Stepwise changes to a nanobody against a DUF5318 protein

The target was a DUF5318 domain-containing protein from Actinomycetes.

Target sequence: MWSQREVIDYALQRRSTLEALRRPGRQLARMEACDADPMLVRAAKHHGEQTKIKCPVCAKTDLVNLHYVFGEQLGQYSGRIKQTPELDKMAHEFGEFKVVVVEVCLECHWNHMILSYLLGDGVKRKPPRRQQTVEDIYG

Starting nanobody, numbered sequentially along the chain: QVQLQESGGGLVQAGGSLRLSCAASGSLFNSDIVGWYRQAPGKQREFVAISDPVWIQYAGSVKGRFTISRDNAKNTVYLQMNSLEPEDTAVYYCNVFKHFLLYWGQGTQVTVSA

Every structure and every effect on binding described here came from computational prediction, and none was measured.

Step 1 made the change V54->T in the binder's CDR2, and the result was a better predicted binder. V54 had made no consistent contact with the target, while T54 just grazed target K98. Threonine keeps the branched shape of valine but trades a methyl for a hydroxyl, which may have suited an exposed spot near a charged side chain. This variant became the working design.

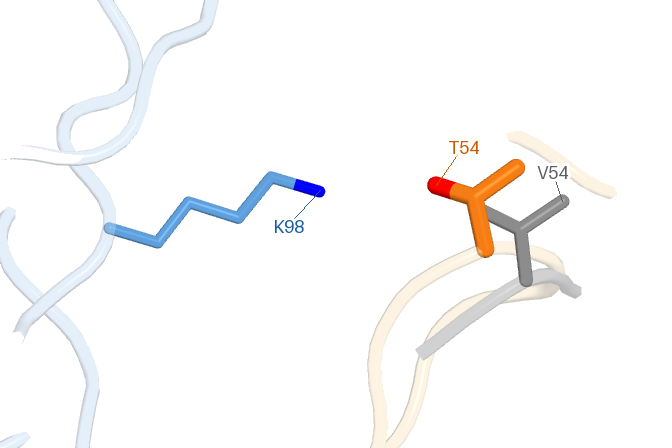
V54->T beside target K98, with the old side chain in gray, the new one in orange and the target in blue. Each close-up shows one of several predicted models, with close polar atoms joined by dashes; some don't hold up in repeat predictions, and the text doesn't count them.

Step 2, D52->E in CDR2, was predicted to weaken binding and was dropped. Binder D52 had formed a salt bridge with target K98. Glutamate kept that bridge and also lay against the lysine, but binder W55 lost its contact with target G71. Since the charge was unchanged, the extra methylene may have been awkward to accommodate.

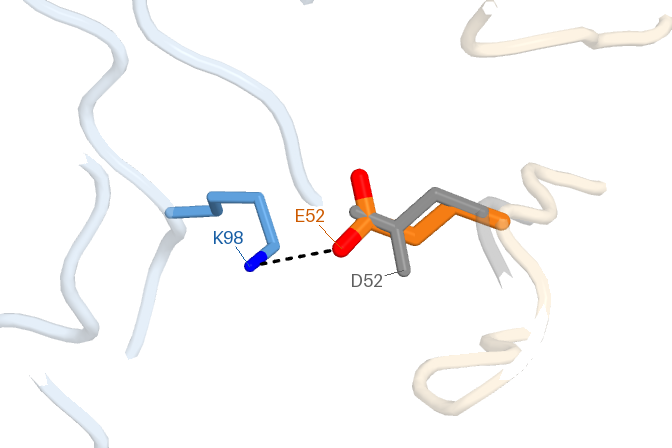
D52->E, shown with target K98.

Step 3 introduced I56->T, also in CDR2, for a predicted gain. Neither residue had a lasting contact with the target, so the interface offered no direct explanation. T56 joined T54 in the working design.

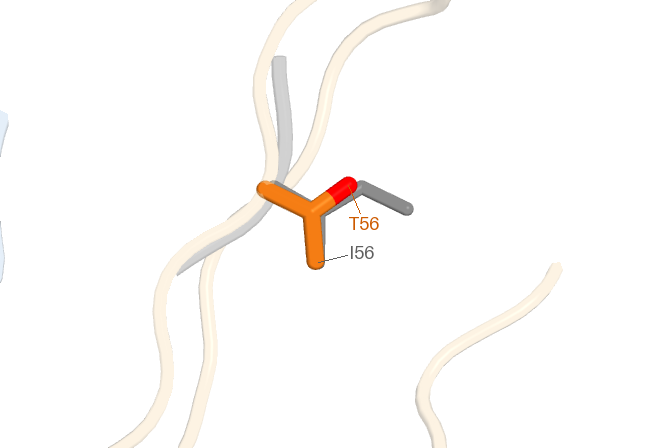
I56->T, with no target residue near enough to be drawn.

Step 4 applied D52->E to this updated design, and the calculation strongly disfavored it. Once more the glutamate held the salt bridge and pressed against target K98. The contacts did not account for the size of the loss, but keeping an ion pair was evidently not enough. D52 stayed.

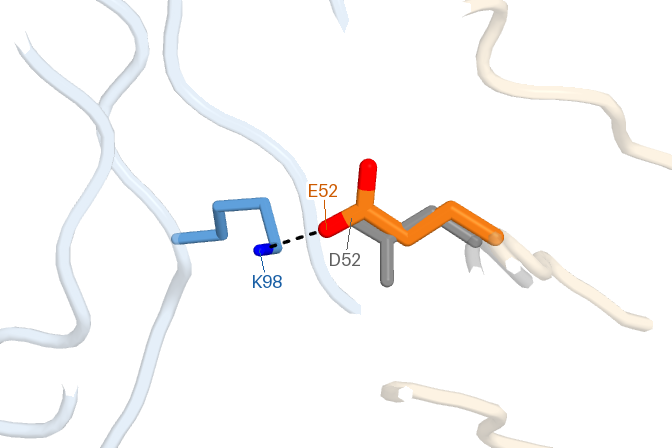
D52->E in step 4, next to target K98.

Step 5, Q57->N in CDR2, gave a poorer predicted binder. Both amides formed a hydrogen bond to the backbone of target E72. Elsewhere, binder Y37, F47 and L102 gained contacts with target S78, G71 and G79, respectively. Making the same bond with a shorter side chain may have required a less comfortable fit, despite the added contacts. Q57 was retained.

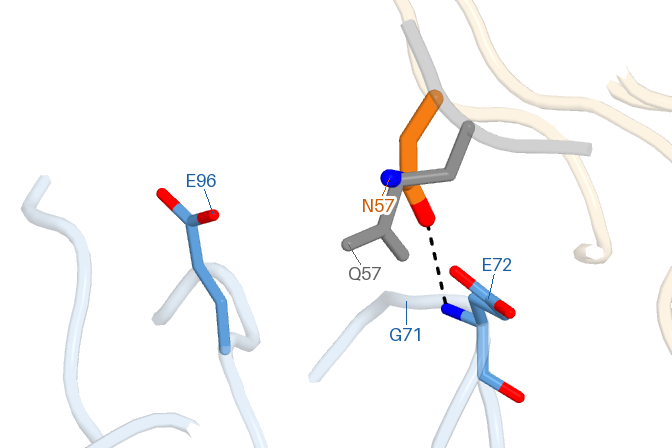
Q57->N among target G71, E72 and E96.

Step 6 combined I33->W/D52->Q, in CDR1 and CDR2, and was predicted to bind far worse. Binder I33 had rested on target F70 and binder D52 had paired with target K98, but the variant could not be placed reliably on the target. The bulk of tryptophan, the loss of the negative charge, or both could have been responsible. Neither change was kept.

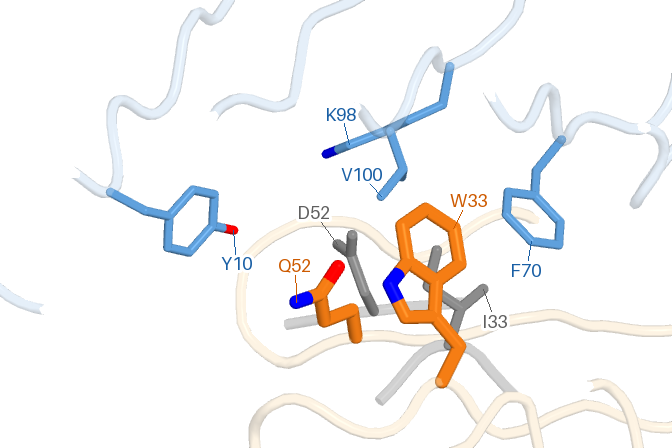
I33->W/D52->Q with target Y10, F70, K98 and V100.

Step 7, L102->K in CDR3, brought a large predicted loss. Binder L102 had only brushed the target loop at S78 and G79, yet with lysine there was no dependable model of the complex. Such light contacts explained little, although the leucine may have helped support CDR3 in a way a charged residue could not. The change was discarded.

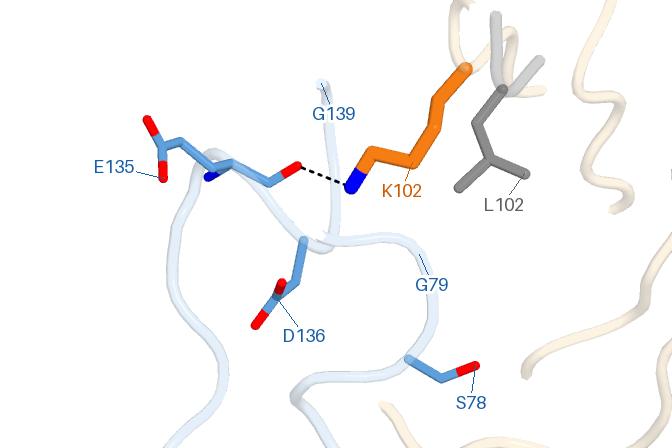
L102->K with target S78, G79, E135, D136 and G139.

Step 8 paired S31->N/K98->M, in the binder's CDR1 and CDR3, and was favored by the calculation. Binder S31 had lacked a stable contact, whereas N31 reached target Y10 and M113. Binder position 98 had no persistent contact as either lysine or methionine. The longer reach of asparagine was a plausible contributor, but removing a charge from CDR3 could also have mattered, and the two changes were not tested apart. Both entered the working design.

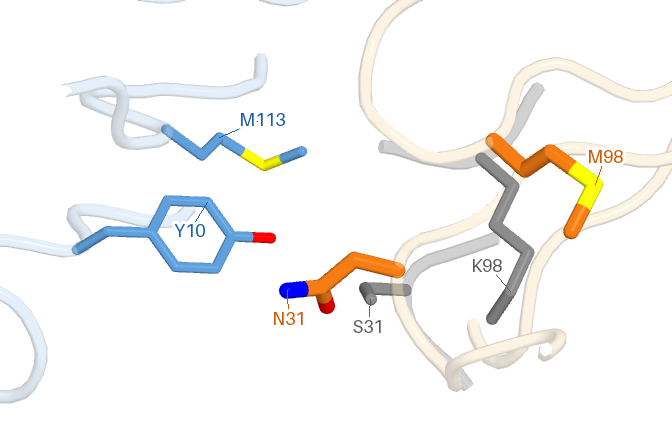
The binder changes S31->N/K98->M, with target Y10 and M113.

Step 9, F100->N in CDR3, left predicted binding about the same. The ring of binder F100 had lain against target L40, V102, N111, H112 and M113, while its backbone hydrogen-bonded to target Y68. Asparagine kept the backbone bond and the V102 contact and made a hydrogen bond to target N111, and binder F97 picked up target M113. These new interactions may have offset the lost nonpolar surface. The working design kept F100.

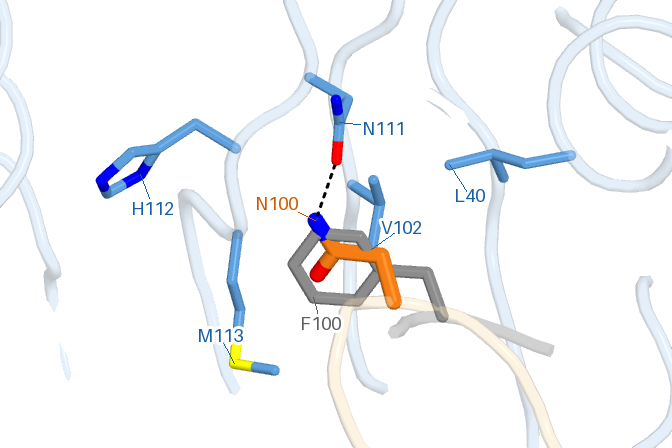
F100->N surrounded by target L40, V102, N111, H112 and M113.

Step 10 made D52->E in the design now carrying N31 and M98, and it was predicted to bind worse. Glutamate again added packing against target K98 to the salt bridge, while binder F97 lost its contact with target V100. Predicted losses in three backgrounds suggested that the shorter aspartate better matched the spacing to this lysine, and it remained in place.

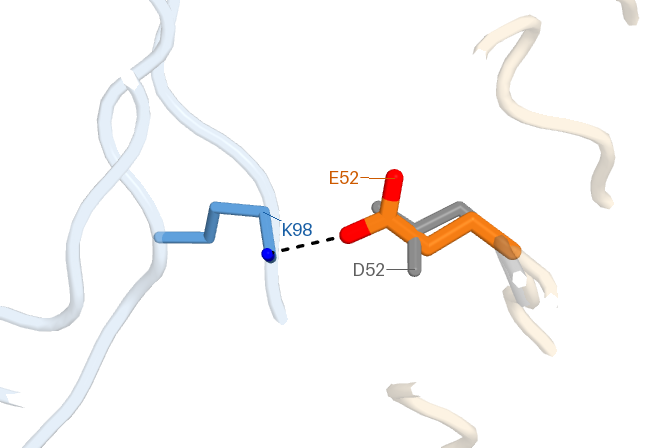
D52->E in step 10, alongside target K98.

Step 11, F100->G, produced a much poorer predicted binder and was set aside. Of the contacts at this binder position, only the backbone hydrogen bond to target Y68 survived. Binder F97 gained target V102 and M113, which did not make up the difference. Given the tolerance for asparagine, the site appeared to need a side chain that either packed or hydrogen-bonded, though not necessarily an aromatic one. Glycine may also have loosened the loop.

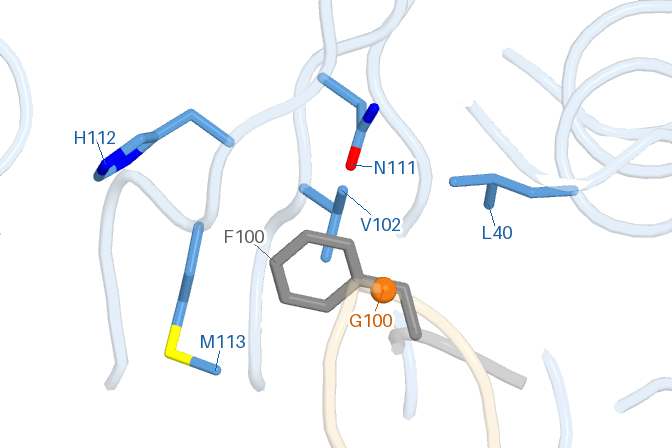
F100->G with target L40, V102, N111, H112 and M113.

Step 12, L101->Y in CDR3, was predicted to weaken binding greatly. Binder L101 had sat against target D37 and the helical residues M39 and L40. Tyrosine kept M39 and L40 but exchanged D37 for A43. In the binder framework, Y37 gained a hydrogen bond to the backbone of target S78, and F47 met target G71. The long, flat ring probably fitted this end of the helix less well than a compact, branched side chain. Leucine was kept.

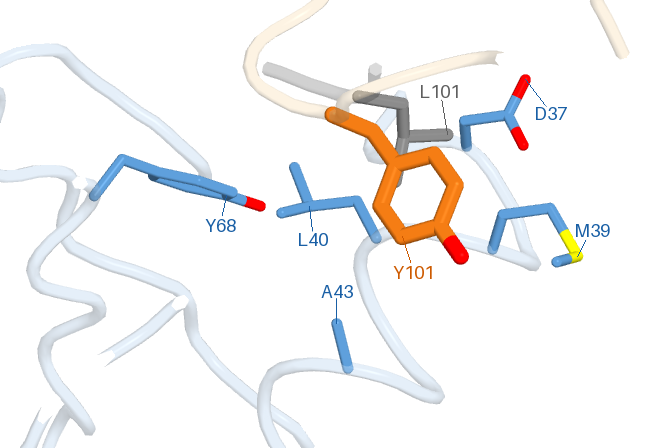
L101->Y near target D37, M39, L40, A43 and Y68.

Step 13 made F97->I in CDR3, which the calculation strongly disfavored. Binder F97 had nestled against Y68, F70 and V100, a largely aromatic patch on the target's strands. With isoleucine, the binder's placement became uncertain. Hydrophobicity alone seemed insufficient, perhaps because a shorter, beta-branched residue lacked the reach and flat face of the ring. The change was not carried forward.

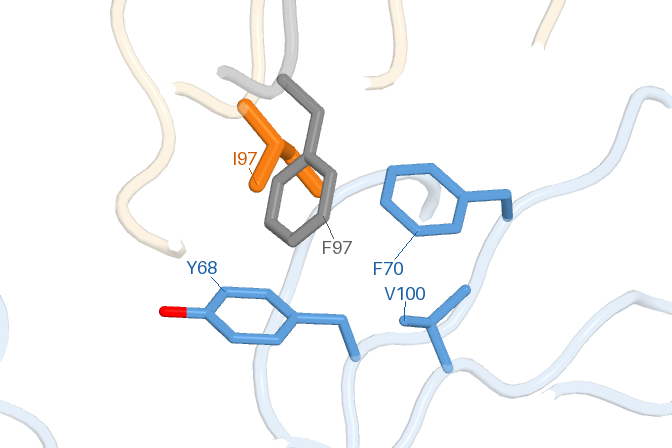
F97->I facing target Y68, F70 and V100.

Step 14, Y103->K at the end of CDR3, was a large predicted loss. Tyrosine and lysine each made only glancing contact with target D37, and the new positive charge formed no salt bridge with it. The contacts left this outcome unexplained. Binder Y103 stayed.

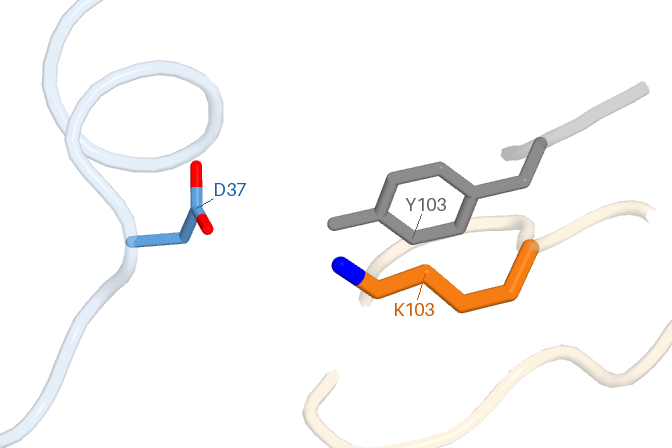
Y103->K beside target D37.

Step 15, F97->Y, was predicted to bind far worse. Where phenylalanine had engaged target Y68, F70 and V100, tyrosine yielded no trustworthy arrangement of the two proteins. Its hydroxyl may have been crowded, or buried without a partner. Together with the isoleucine result, this suggested a site closely matched to an unsubstituted ring, and F97 was retained.

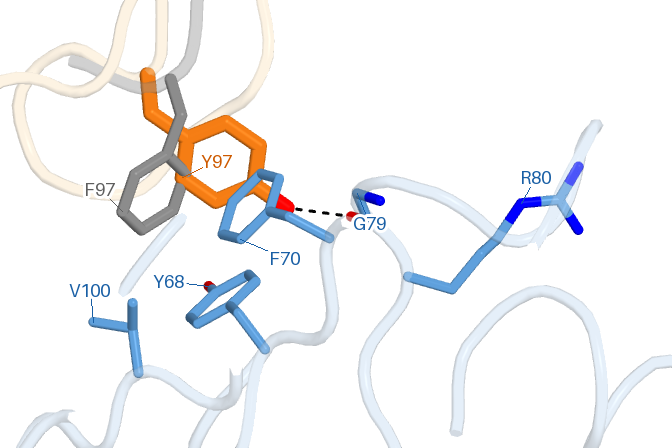
F97->Y with target Y68, F70, G79, R80 and V100.

Step 16, N31->D in CDR1, made no appreciable difference to predicted binding. Binder N31 had touched target Y10 and M113, and the similarly sized aspartate kept only Y10. The position thus tolerated a negative charge, and its contact with M113 appeared dispensable. The working design continued with N31.

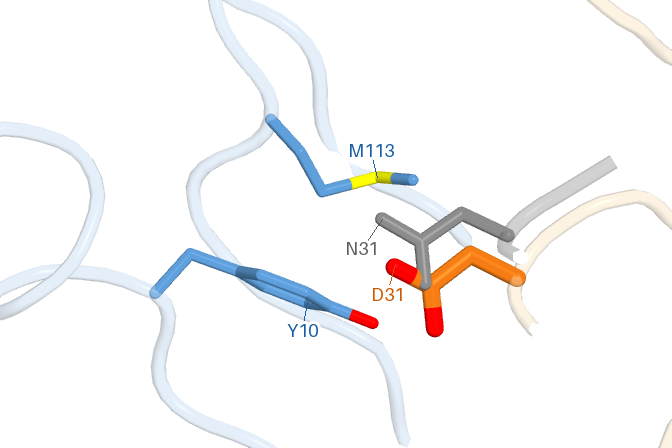
N31->D next to target Y10 and M113.

Step 17 combined N31->D/L101->F and gave a much poorer predicted binder. Binder D31 no longer held any regular contact. F101 lay on target M39 and A43, having lost D37 and L40, while binder F47 gained target G75 and binder Y103 hydrogen-bonded to target D37. Because N31->D alone had been neutral, L101->F was the likelier cause, in line with the poor showing of tyrosine there. Both changes were dropped.

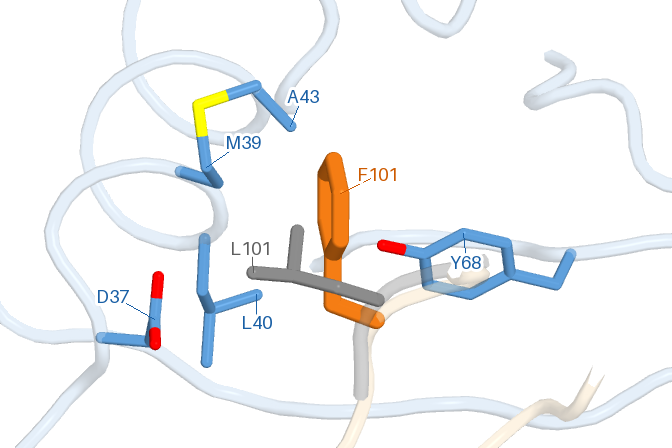
L101->F with target D37, M39, L40, A43 and Y68.

Step 18, F29->S in CDR1, was predicted to strengthen binding. Neither side chain engaged the target consistently, so any effect was presumably indirect, perhaps through the shape of the loop. S29 was taken into the working design.

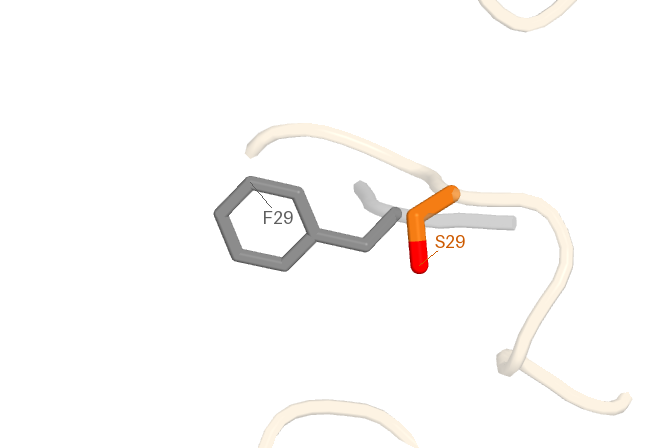
F29->S, with no target residue close enough to show.

The best design overall carried F29->S/S31->N/V54->T/I56->T/K98->M. It was a far better predicted binder than the start, and its interface was modelled with confidence.

Final sequence: QVQLQESGGGLVQAGGSLRLSCAASGSLSNNDIVGWYRQAPGKQREFVAISDPTWTQYAGSVKGRFTISRDNAKNTVYLQMNSLEPEDTAVYYCNVFMHFLLYWGQGTQVTVSA

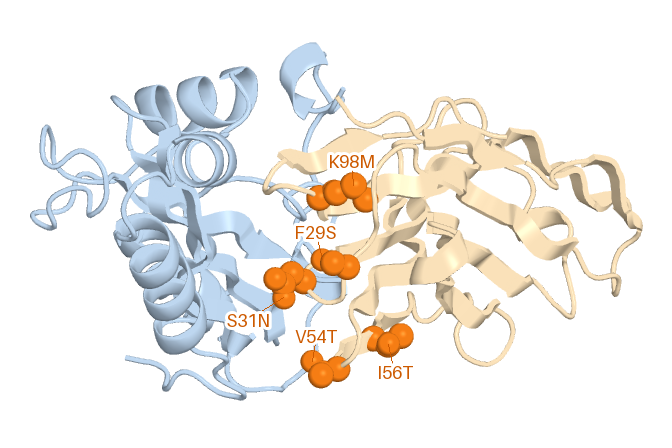
The whole final complex, with the target in pale blue, the binder in pale orange and the side chains that differ from the start as orange spheres.

Against this target, the predictions favored a closely fitted nonpolar core. Binder F97 covered target Y68, F70 and V100, and binder I33, I50 and W55 also gathered on F70, although I50 and W55 were never varied. Binder position 100 needed a side chain to engage the patch around target V102 and N111, with phenylalanine and asparagine serving about equally. At binder position 101, leucine suited target D37, M39 and L40 far better than either aromatic residue tried.

Around that core, the predictions favored polar side chains of a particular length: aspartate at binder 52 for target K98, and glutamine at binder 57 for the backbone of target E72. The predicted gains all came from positions that had no steady target contact beforehand, with small polar residues at 29, 54 and 56 and the pairing of N31 with M98. The binder changes to avoid, by these calculations, were glutamate at 52, asparagine at 57, isoleucine or tyrosine at 97, glycine at 100, phenylalanine or tyrosine at 101, the pair I33->W/D52->Q, and lysine at 102 or 103, even though those two positions hardly met the target.